The target is a DUF2249 domain-containing protein from Gammaproteobacteria.

Target sequence: MGEVLLDVSALEAPEPLQRAIEAALALREGQYLRMHHRMRPVHLYPWLASEGFASDTRRHGEDCEVFIWRQDDTPAQRAAEAAASALPHWRE

Starting nanobody, numbered sequentially along the chain: ELQLVESGGGLVQAGGSLTVSCAASGRGVDSDLEGWSRQAPGKERELVAVIDKEGMKFYADTVKGRFTISRDNAKNTLYLQMNSLKPEDTAMYYCAAEKYDRWPNMYWGQGTQVTVSG

In silico complex, binder last:
């Protein structure tokens, strides 16, 4: 399975950011990160973009799910988007 | 509602120094994670530095050792001291805050321009 689960919804700042960065860097070919977070991680997105990661943020009740994969990893992207499609889009 | 206003940008020569400031006002000035990101023309926004309530700091590798993030709690002001500036530091600098108690909890300023001539 290419899904790596990370639940940071109970953690205090800055641990959600630190754990997300560690997990993203550890992704292997074909893997995507699915992160459950109680908010959109505003500081994470610039880091992901500059470090070569893509993401898709979806609503999950009162929380969000952030799907993260290496930008050029097409199998990971397909798997992440398939999983994300079951959840509503996040709107600001 | 939290409002963030950046200031202090300008034109500086390579090798120079500059401090940008972010004044916070309104509800939520005690944000859980505050920080700076930057965006150069034609590039993605990138994280520069963050600081939490306890004063723990994180820096992007590209600025480590040259930039210092700090917070003056009495003034509700976040600072970024930038030393040894390079042309590649040219960007719009944005401050942002995360507040972990309710949705929506995403706050950005309008940015301040830093231009490094080289």
């Amino acid at each position: 399975m290419g899904e790596v689960l990370l639940d940071v919804s109970a953690l205090e700042a800055p641990e959600p950011l630190q754990r997300a960065i560690e997990a993203a860097l550890a992704l292997r070919e074909g893997q995507y990160l699915r992160m459950h977070h109680r908010m959109r991680p505003v500081h994470l997105y610039p880091w992901l973009a500059s470090e070569g990661f893509a993401s898709d943020t979806r609503r999950h009740g009162e929380d969000c799910e952030v799907f993260i994969w290496r930008q050029d990893d097409t199998p990971a992207q397909r798997a992440a988007e398939a999983a994300a499609s079951a959840l509503p889009h996040w709107r600001e | 509602e939290l409002q963030l206003v950046e200031s202090g940008g300008g034109l500086v020569q390579a090798g120079g120094s500059l401090t940008v400031s972010c004044a916070a006002s309104g509800r939520g000035v005690d944000s859980d994670l505050e920080g700076w990101s930057r965006q150069a023309p034609g590039k993605e926004r990138e994280l520069v530095a963050v600081i939490d309530k306890e004063g723990m700091k994180f820096y992007a590798d590209t600025v480590k050792g040259r930039f210092t993030i700090s917070r003056d709690n009495a003034k509700n002001t976040l600072y970024l001291q930038m030393n040894s500036l390079k042309p590649e530091d040219t960007a719009m600098y944005y401050c942002a805050a995360e507040k972990y108690d309710r949705w929506p909890n995403m706050y950005w300023g309008q940015g301040t321009q830093v231009t490094v001539s080289g």

All structures and binding outcomes here are computational predictions, not assay measurements.

## Leu33Asn

Problem: Following Leu33Asn, how does the binder compare in predicted binding with the running best, the starting design?

Solution: It is predicted to bind far worse. The binder's Leu33, in CDR1, rests against target Pro14 and His43, and its backbone hydrogen-bonds to His43. The mutant has no reliable pose, but the shorter, polar asparagine is probably a poor partner for those two rings.

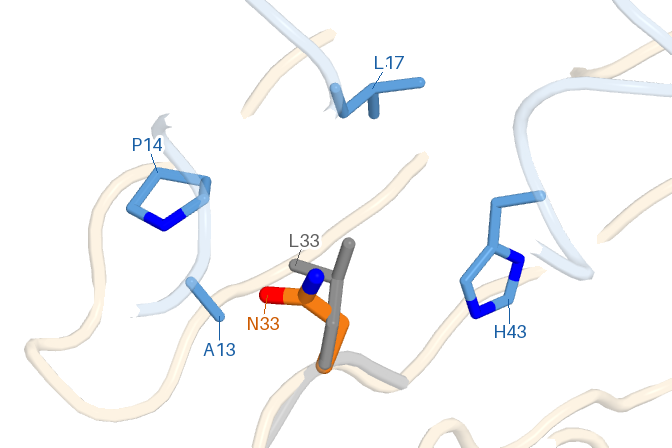
Leu33Asn overlaid on the earlier pose, with the old side chain in gray, the new one in orange, and target Ala13, Pro14, Leu17 and His43 in blue. The close-ups each come from a single predicted structure, whose polar contacts are dashed; the description keeps to bonds found in a majority of the models.

## Tyr100Phe

Problem: True or false: the Tyr100Phe mutant is predicted to outperform the running best in binding the target.

Solution: False, it is predicted to underperform badly. In CDR3, the binder's Tyr100 lies against target Glu12, Ala13, Pro16, Arg38 and Met39. Phenylalanine removes only the hydroxyl, yet the mutant cannot be placed with confidence. In this design, the polar tip may suit the partly charged surroundings.

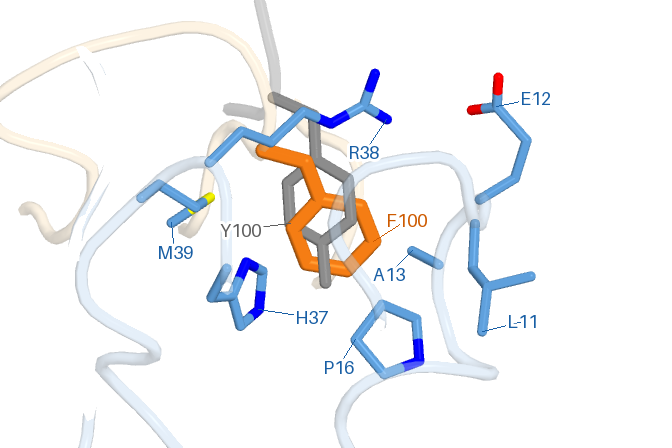
Tyr100Phe overlaid near target Glu12, Ala13, Pro16, Arg38 and Met39.

## Glu98Trp + Trp103Asp + Met106Glu

Problem: How does Glu98Trp + Trp103Asp + Met106Glu compare with the running best in predicted affinity?

Solution: It falls far short. In CDR3, the binder's Glu98 hydrogen-bonds to the backbone of target Val42 and His43. Its Trp103 meets target Arg40 and Trp90 and bonds to the Glu62 backbone, while its Met106 touches target Arg40 and Val42. No dependable pose emerges. Tryptophan cannot accept glutamate's hydrogen bonds and the new acids give up nonpolar surface, so any of the three could be responsible.

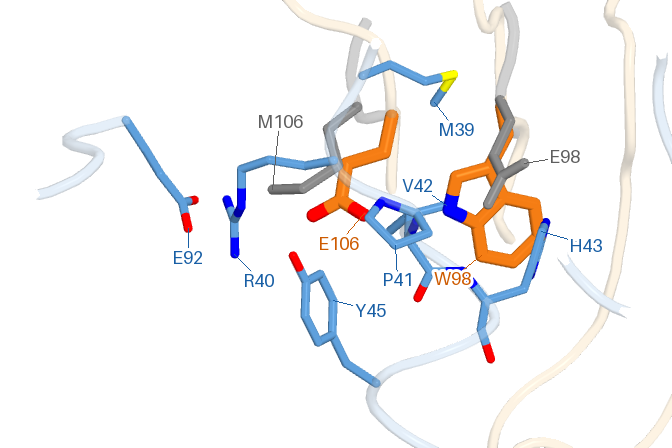
Glu98Trp and Met106Glu overlaid near target Met39, Arg40, Pro41, Val42 and His43.

## Asp32Tyr + Val50Ala + Glu98Leu

Problem: Would Asp32Tyr + Val50Ala + Glu98Leu be expected to bind less well than the running best?

Solution: Yes, much less well. Replacing the binder's Asp32, in CDR1, removes a negative charge near target Glu12, which might help. But alanine shortens CDR2's Val50, which touches target Leu17 and His43, and leucine cannot make the side-chain hydrogen bonds of binder Glu98. Those losses may outweigh any relief, though the new contacts are uncertain.

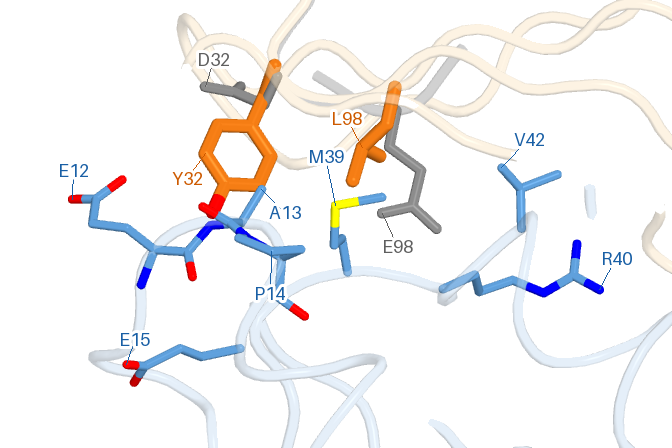
Glu98Leu and Asp32Tyr overlaid near target Glu12, Pro14, Met39 and Val42.

## Ala96His + Glu98Tyr + Tyr100Trp

Problem: After Ala96His + Glu98Tyr + Tyr100Trp, how does modelled binding compare with that of the running best?

Solution: It is worse. All three CDR3 side chains grow, including the binder's small Ala96, which sits against target Val42. Crowding is plausible, as is loss of the hydrogen bonds from binder Glu98. Without a trustworthy pose or separate substitutions, the cause stays open.

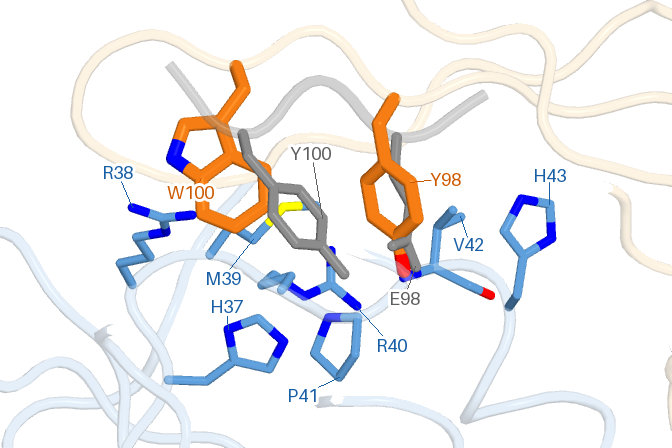
Tyr100Trp and Glu98Tyr overlaid near target Arg38, Met39, Val42 and His43.

## Phe58Ala + Tyr100Phe + Trp103Pro

Problem: True or false: Phe58Ala + Tyr100Phe + Trp103Pro would beat the running best in computed binding.

Solution: False, it would trail far behind. The binder loses the Phe58 ring that meets target Ile21 from CDR2, and the Trp103 ring that meets target Arg40 and Trp90. No convincing complex is found. Tyr100Phe alone already does badly in this background, so the cost of the other two is unclear.

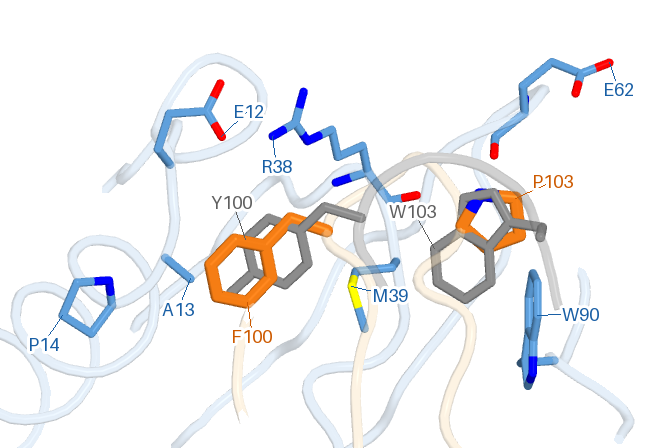
Tyr100Phe and Trp103Pro overlaid near target Arg38, Met39, Glu62 and Trp90.

## Leu33His + Val50Gln + Met106Lys

Problem: Where does Leu33His + Val50Gln + Met106Lys stand against the running best in predicted affinity?

Solution: It stands far below. Each CDR trades a nonpolar side chain for a polar or charged one, at positions facing target Pro14, Leu17 and Val42, respectively. The pose is unresolved, but burying polar groups against these hydrocarbons is probably costly. The new lysine could also repel target Arg40.

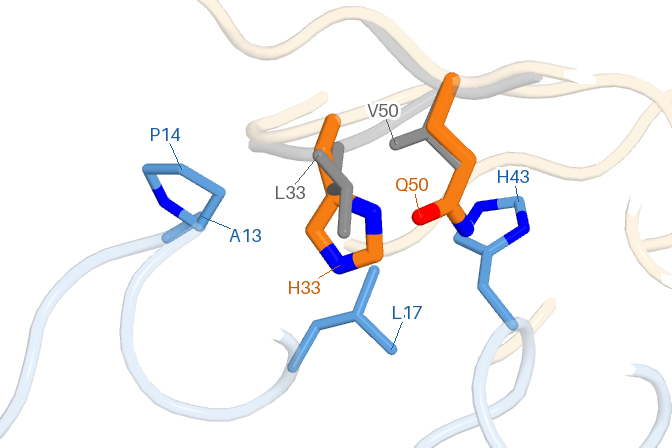
Leu33His and Val50Gln overlaid near target Ala13, Pro14, Leu17 and His43.

## Leu33Ile + Gly35Ile + Ala96Arg

Problem: Is Leu33Ile + Gly35Ile + Ala96Arg predicted to bind less well than the running best?

Solution: Yes, by a wide margin. The binder's Leu33 lies against target His43, its Gly35 in CDR1 grazes the same residue, and its Ala96 sits by target Val42. Shifting the branch at position 33 and adding two bulky side chains may overfill this region, although there is no reliable structure to confirm it.

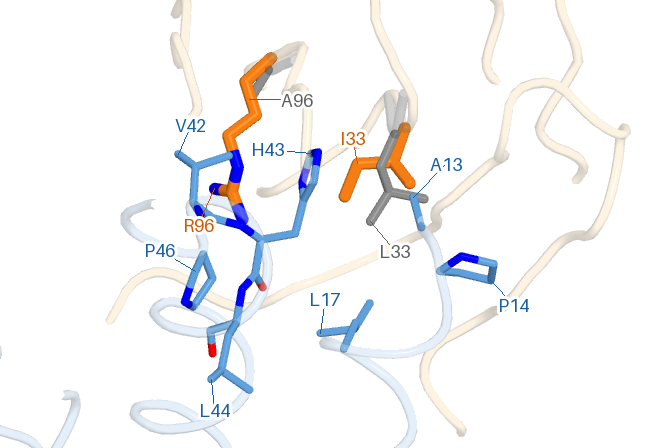
Leu33Ile and Ala96Arg overlaid near target Pro14, Val42, His43 and Pro46.

## Asp52Leu

Problem: Following Asp52Leu, how does the binder compare with the running best in computed binding?

Solution: It is computed to bind far worse. The binder's Asp52, in CDR2, touches target Pro14, so a nonpolar replacement might look reasonable. Yet the mutant finds no clear binding position. The old contact does not explain this, though the site may prefer a compact, polar residue.

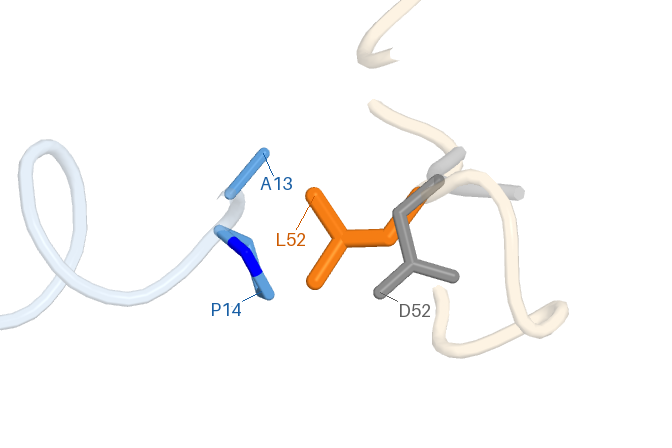
Asp52Leu overlaid near target Ala13 and Pro14.

## Asp52Leu + Met56Tyr + Trp103Gly

Problem: True or false: Asp52Leu + Met56Tyr + Trp103Gly is expected to bind better than the running best.

Solution: False, it is expected to bind far worse. Asp52Leu is damaging alone, and glycine removes the binder's ring from beside target Arg40 and Trp90. Tyrosine adds bulk at CDR2's Met56, which only brushes target Pro14 and Gln18. The pose is uncertain, and these two additions cannot be judged separately.

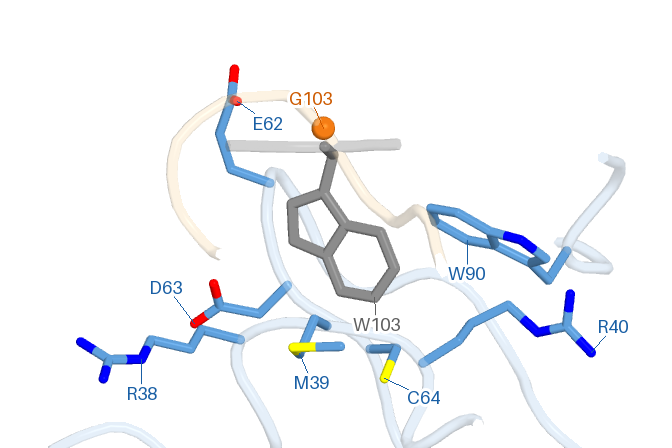
Trp103Gly overlaid near target Arg40, Glu62 and Trp90.

## Asp32Ile + Val50Glu + Ala97Glu

Problem: How does the modelled affinity of Asp32Ile + Val50Glu + Ala97Glu compare with that of the running best?

Solution: It is much lower. The binder sheds one acid near target Glu12 but gains two. One replaces its Val50, beside target Leu17 and His43, and the other replaces CDR3's Ala97, which skims target Val42 and His43. The new contacts cannot be assigned confidently, but shielding these charges from water is a likely penalty.

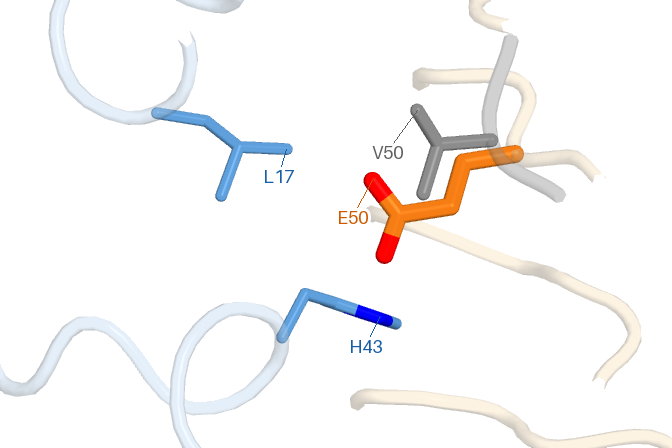
Val50Glu with target Leu17 and His43.

## Gly35Ser

Problem: Would the Gly35Ser mutant be predicted to bind less well than the running best?

Solution: Yes, far less well, so the starting design remains the running best. The binder's Gly35 makes only glancing contact with target His43, yet even serine leaves no credible pose. There may be no room for a side chain, or the backbone may need glycine's flexibility.

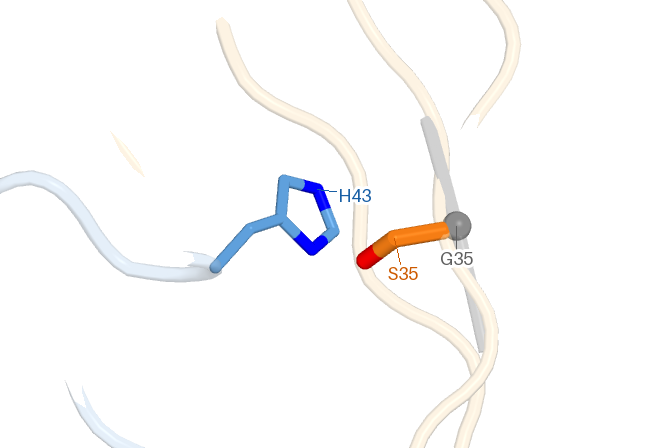
Gly35Ser overlaid near target His43.

## Asp52Ser + Phe58Leu + Met106Thr

Problem: With Asp52Ser + Phe58Leu + Met106Thr, how does predicted binding compare with that of the running best?

Solution: It is far better, and all three substitutions carry forward as the new running best. In CDR2, Ser52 touches target Ala13 where aspartate touched Pro14, and Leu58 meets target Pro14 where phenylalanine met Ile21. In CDR3, Thr106 keeps the contact with target Val42 but not Arg40. The binder's Tyr100 also loses contact with target Glu12.

Smaller side chains may let the loops settle more comfortably, with leucine giving the target's proline a nonpolar partner. No single substitution can take the credit.

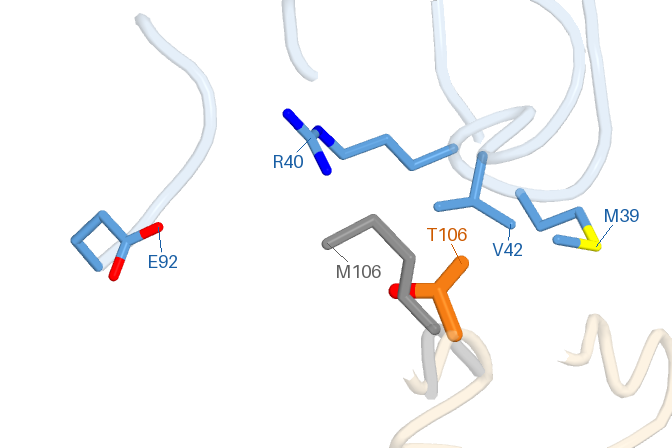
Met106Thr with target Met39, Arg40, Val42 and Glu92.

## Tyr100Phe in the new background

Problem: True or false: adding Tyr100Phe is predicted to improve on the new running best's binding.

Solution: True, it is predicted to bind better, and it becomes the running best. The binder's Tyr100 contacts target Ala13, Pro16, His37, Arg38 and Met39, whereas Phe100 rests only on Arg38. Elsewhere, the backbone of binder Gly35 gains a hydrogen bond to target His43.

The same substitution does badly in the starting design, so its effect depends on context. With the ring no longer against target Glu12, the hydroxyl may be dispensable, and removing it may allow a closer fit around target His43.

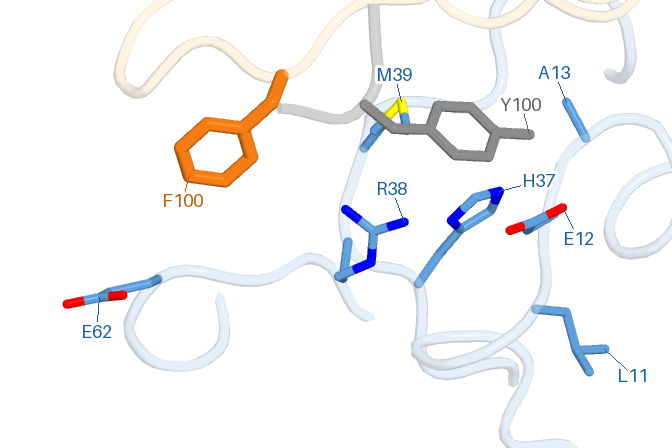
Tyr100Phe with target Glu12, Ala13, His37, Arg38 and Met39.

## Ser52Val + Lys99Phe + Trp103Pro

Problem: How does Ser52Val + Lys99Phe + Trp103Pro compare with the running best in expected affinity?

Solution: It falls far short and is not kept. Valine replaces the binder's small, polar Ser52 beside target Ala13, and phenylalanine replaces CDR3's Lys99, which hardly reaches target Met39. Proline removes the ring lying against target Trp90 and may distort CDR3. Any of these could explain the lack of a well-defined pose.

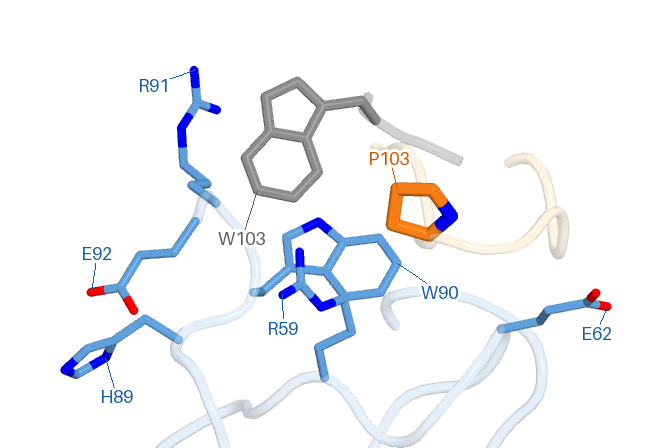
Trp103Pro overlaid near target Arg59, Glu62, Trp90 and Arg91.

## Leu33Asn in the new background

Problem: Would Leu33Asn now be predicted to bind less well than the running best?

Solution: Yes, far less well, and leucine stays. The binder's Leu33 now touches target Ala13 as well as Pro14 and His43, and keeps its backbone hydrogen bond. Asparagine gives no reliable pose in either background, suggesting that leucine's nonpolar bulk matters in both.

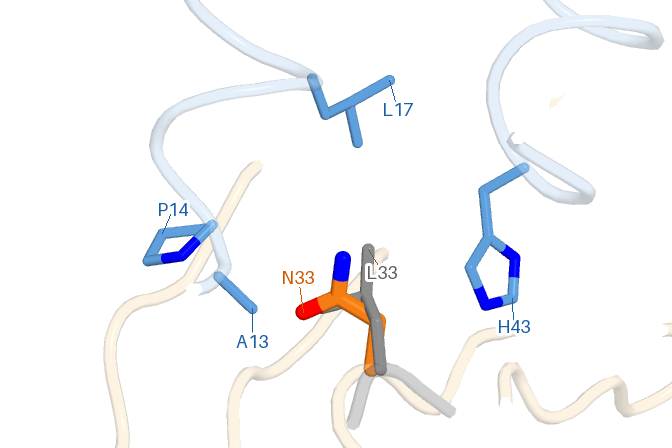
Leu33Asn with target Ala13, Pro14, Leu17 and His43.

## What the target wants

The best design overall carries Asp52Ser + Phe58Leu + Tyr100Phe + Met106Thr. It is predicted to bind far better than the start, with moderate confidence in the modelled interface.

Final sequence: ELQLVESGGGLVQAGGSLTVSCAASGRGVDSDLEGWSRQAPGKERELVAVISKEGMKLYADTVKGRFTISRDNAKNTLYLQMNSLKPEDTAMYYCAAEKFDRWPNTYWGQGTQVTVSG

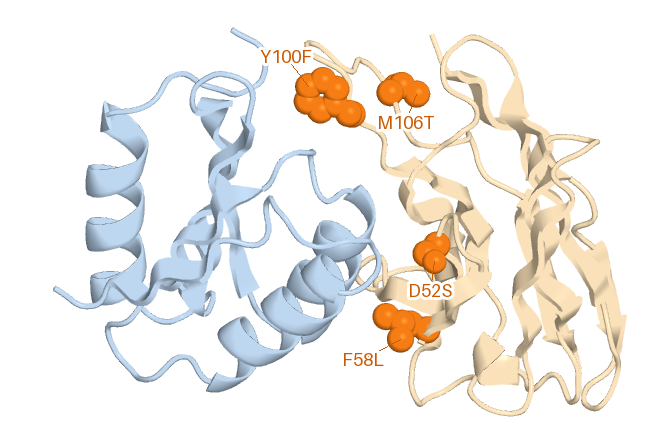
The whole final complex, with the target in pale blue, the binder in pale orange, and side chains that differ from the start as orange spheres.

The predictions favor a binder built around target His43. The binder's Leu33, Gly35 and Ala96 make backbone hydrogen bonds to it, while its Glu98 bonds to the target backbone at Val42 and His43. Nonpolar binder residues Leu33, Leu47 and Val50 surround the histidine and reach target Pro14, Trp47 and Leu17, respectively.

Further out, they favor small, polar residues at binder positions 52 and 106 together with Leu58 against target Pro14 and Gln18. In CDR3, aromatic Phe100 meets target Arg38 and Trp103 meets target Trp90, although phenylalanine beats tyrosine only with the other three substitutions in place. The framework's Ser37, Arg45 and Trp108 cover target Pro46.

The clearest things to avoid in the binder are asparagine at 33, even a small side chain at 35, and leucine at 52. Replacing its Val50, Ala96, Glu98 or Trp103 also looks unfavorable, but that evidence comes only from combined substitutions.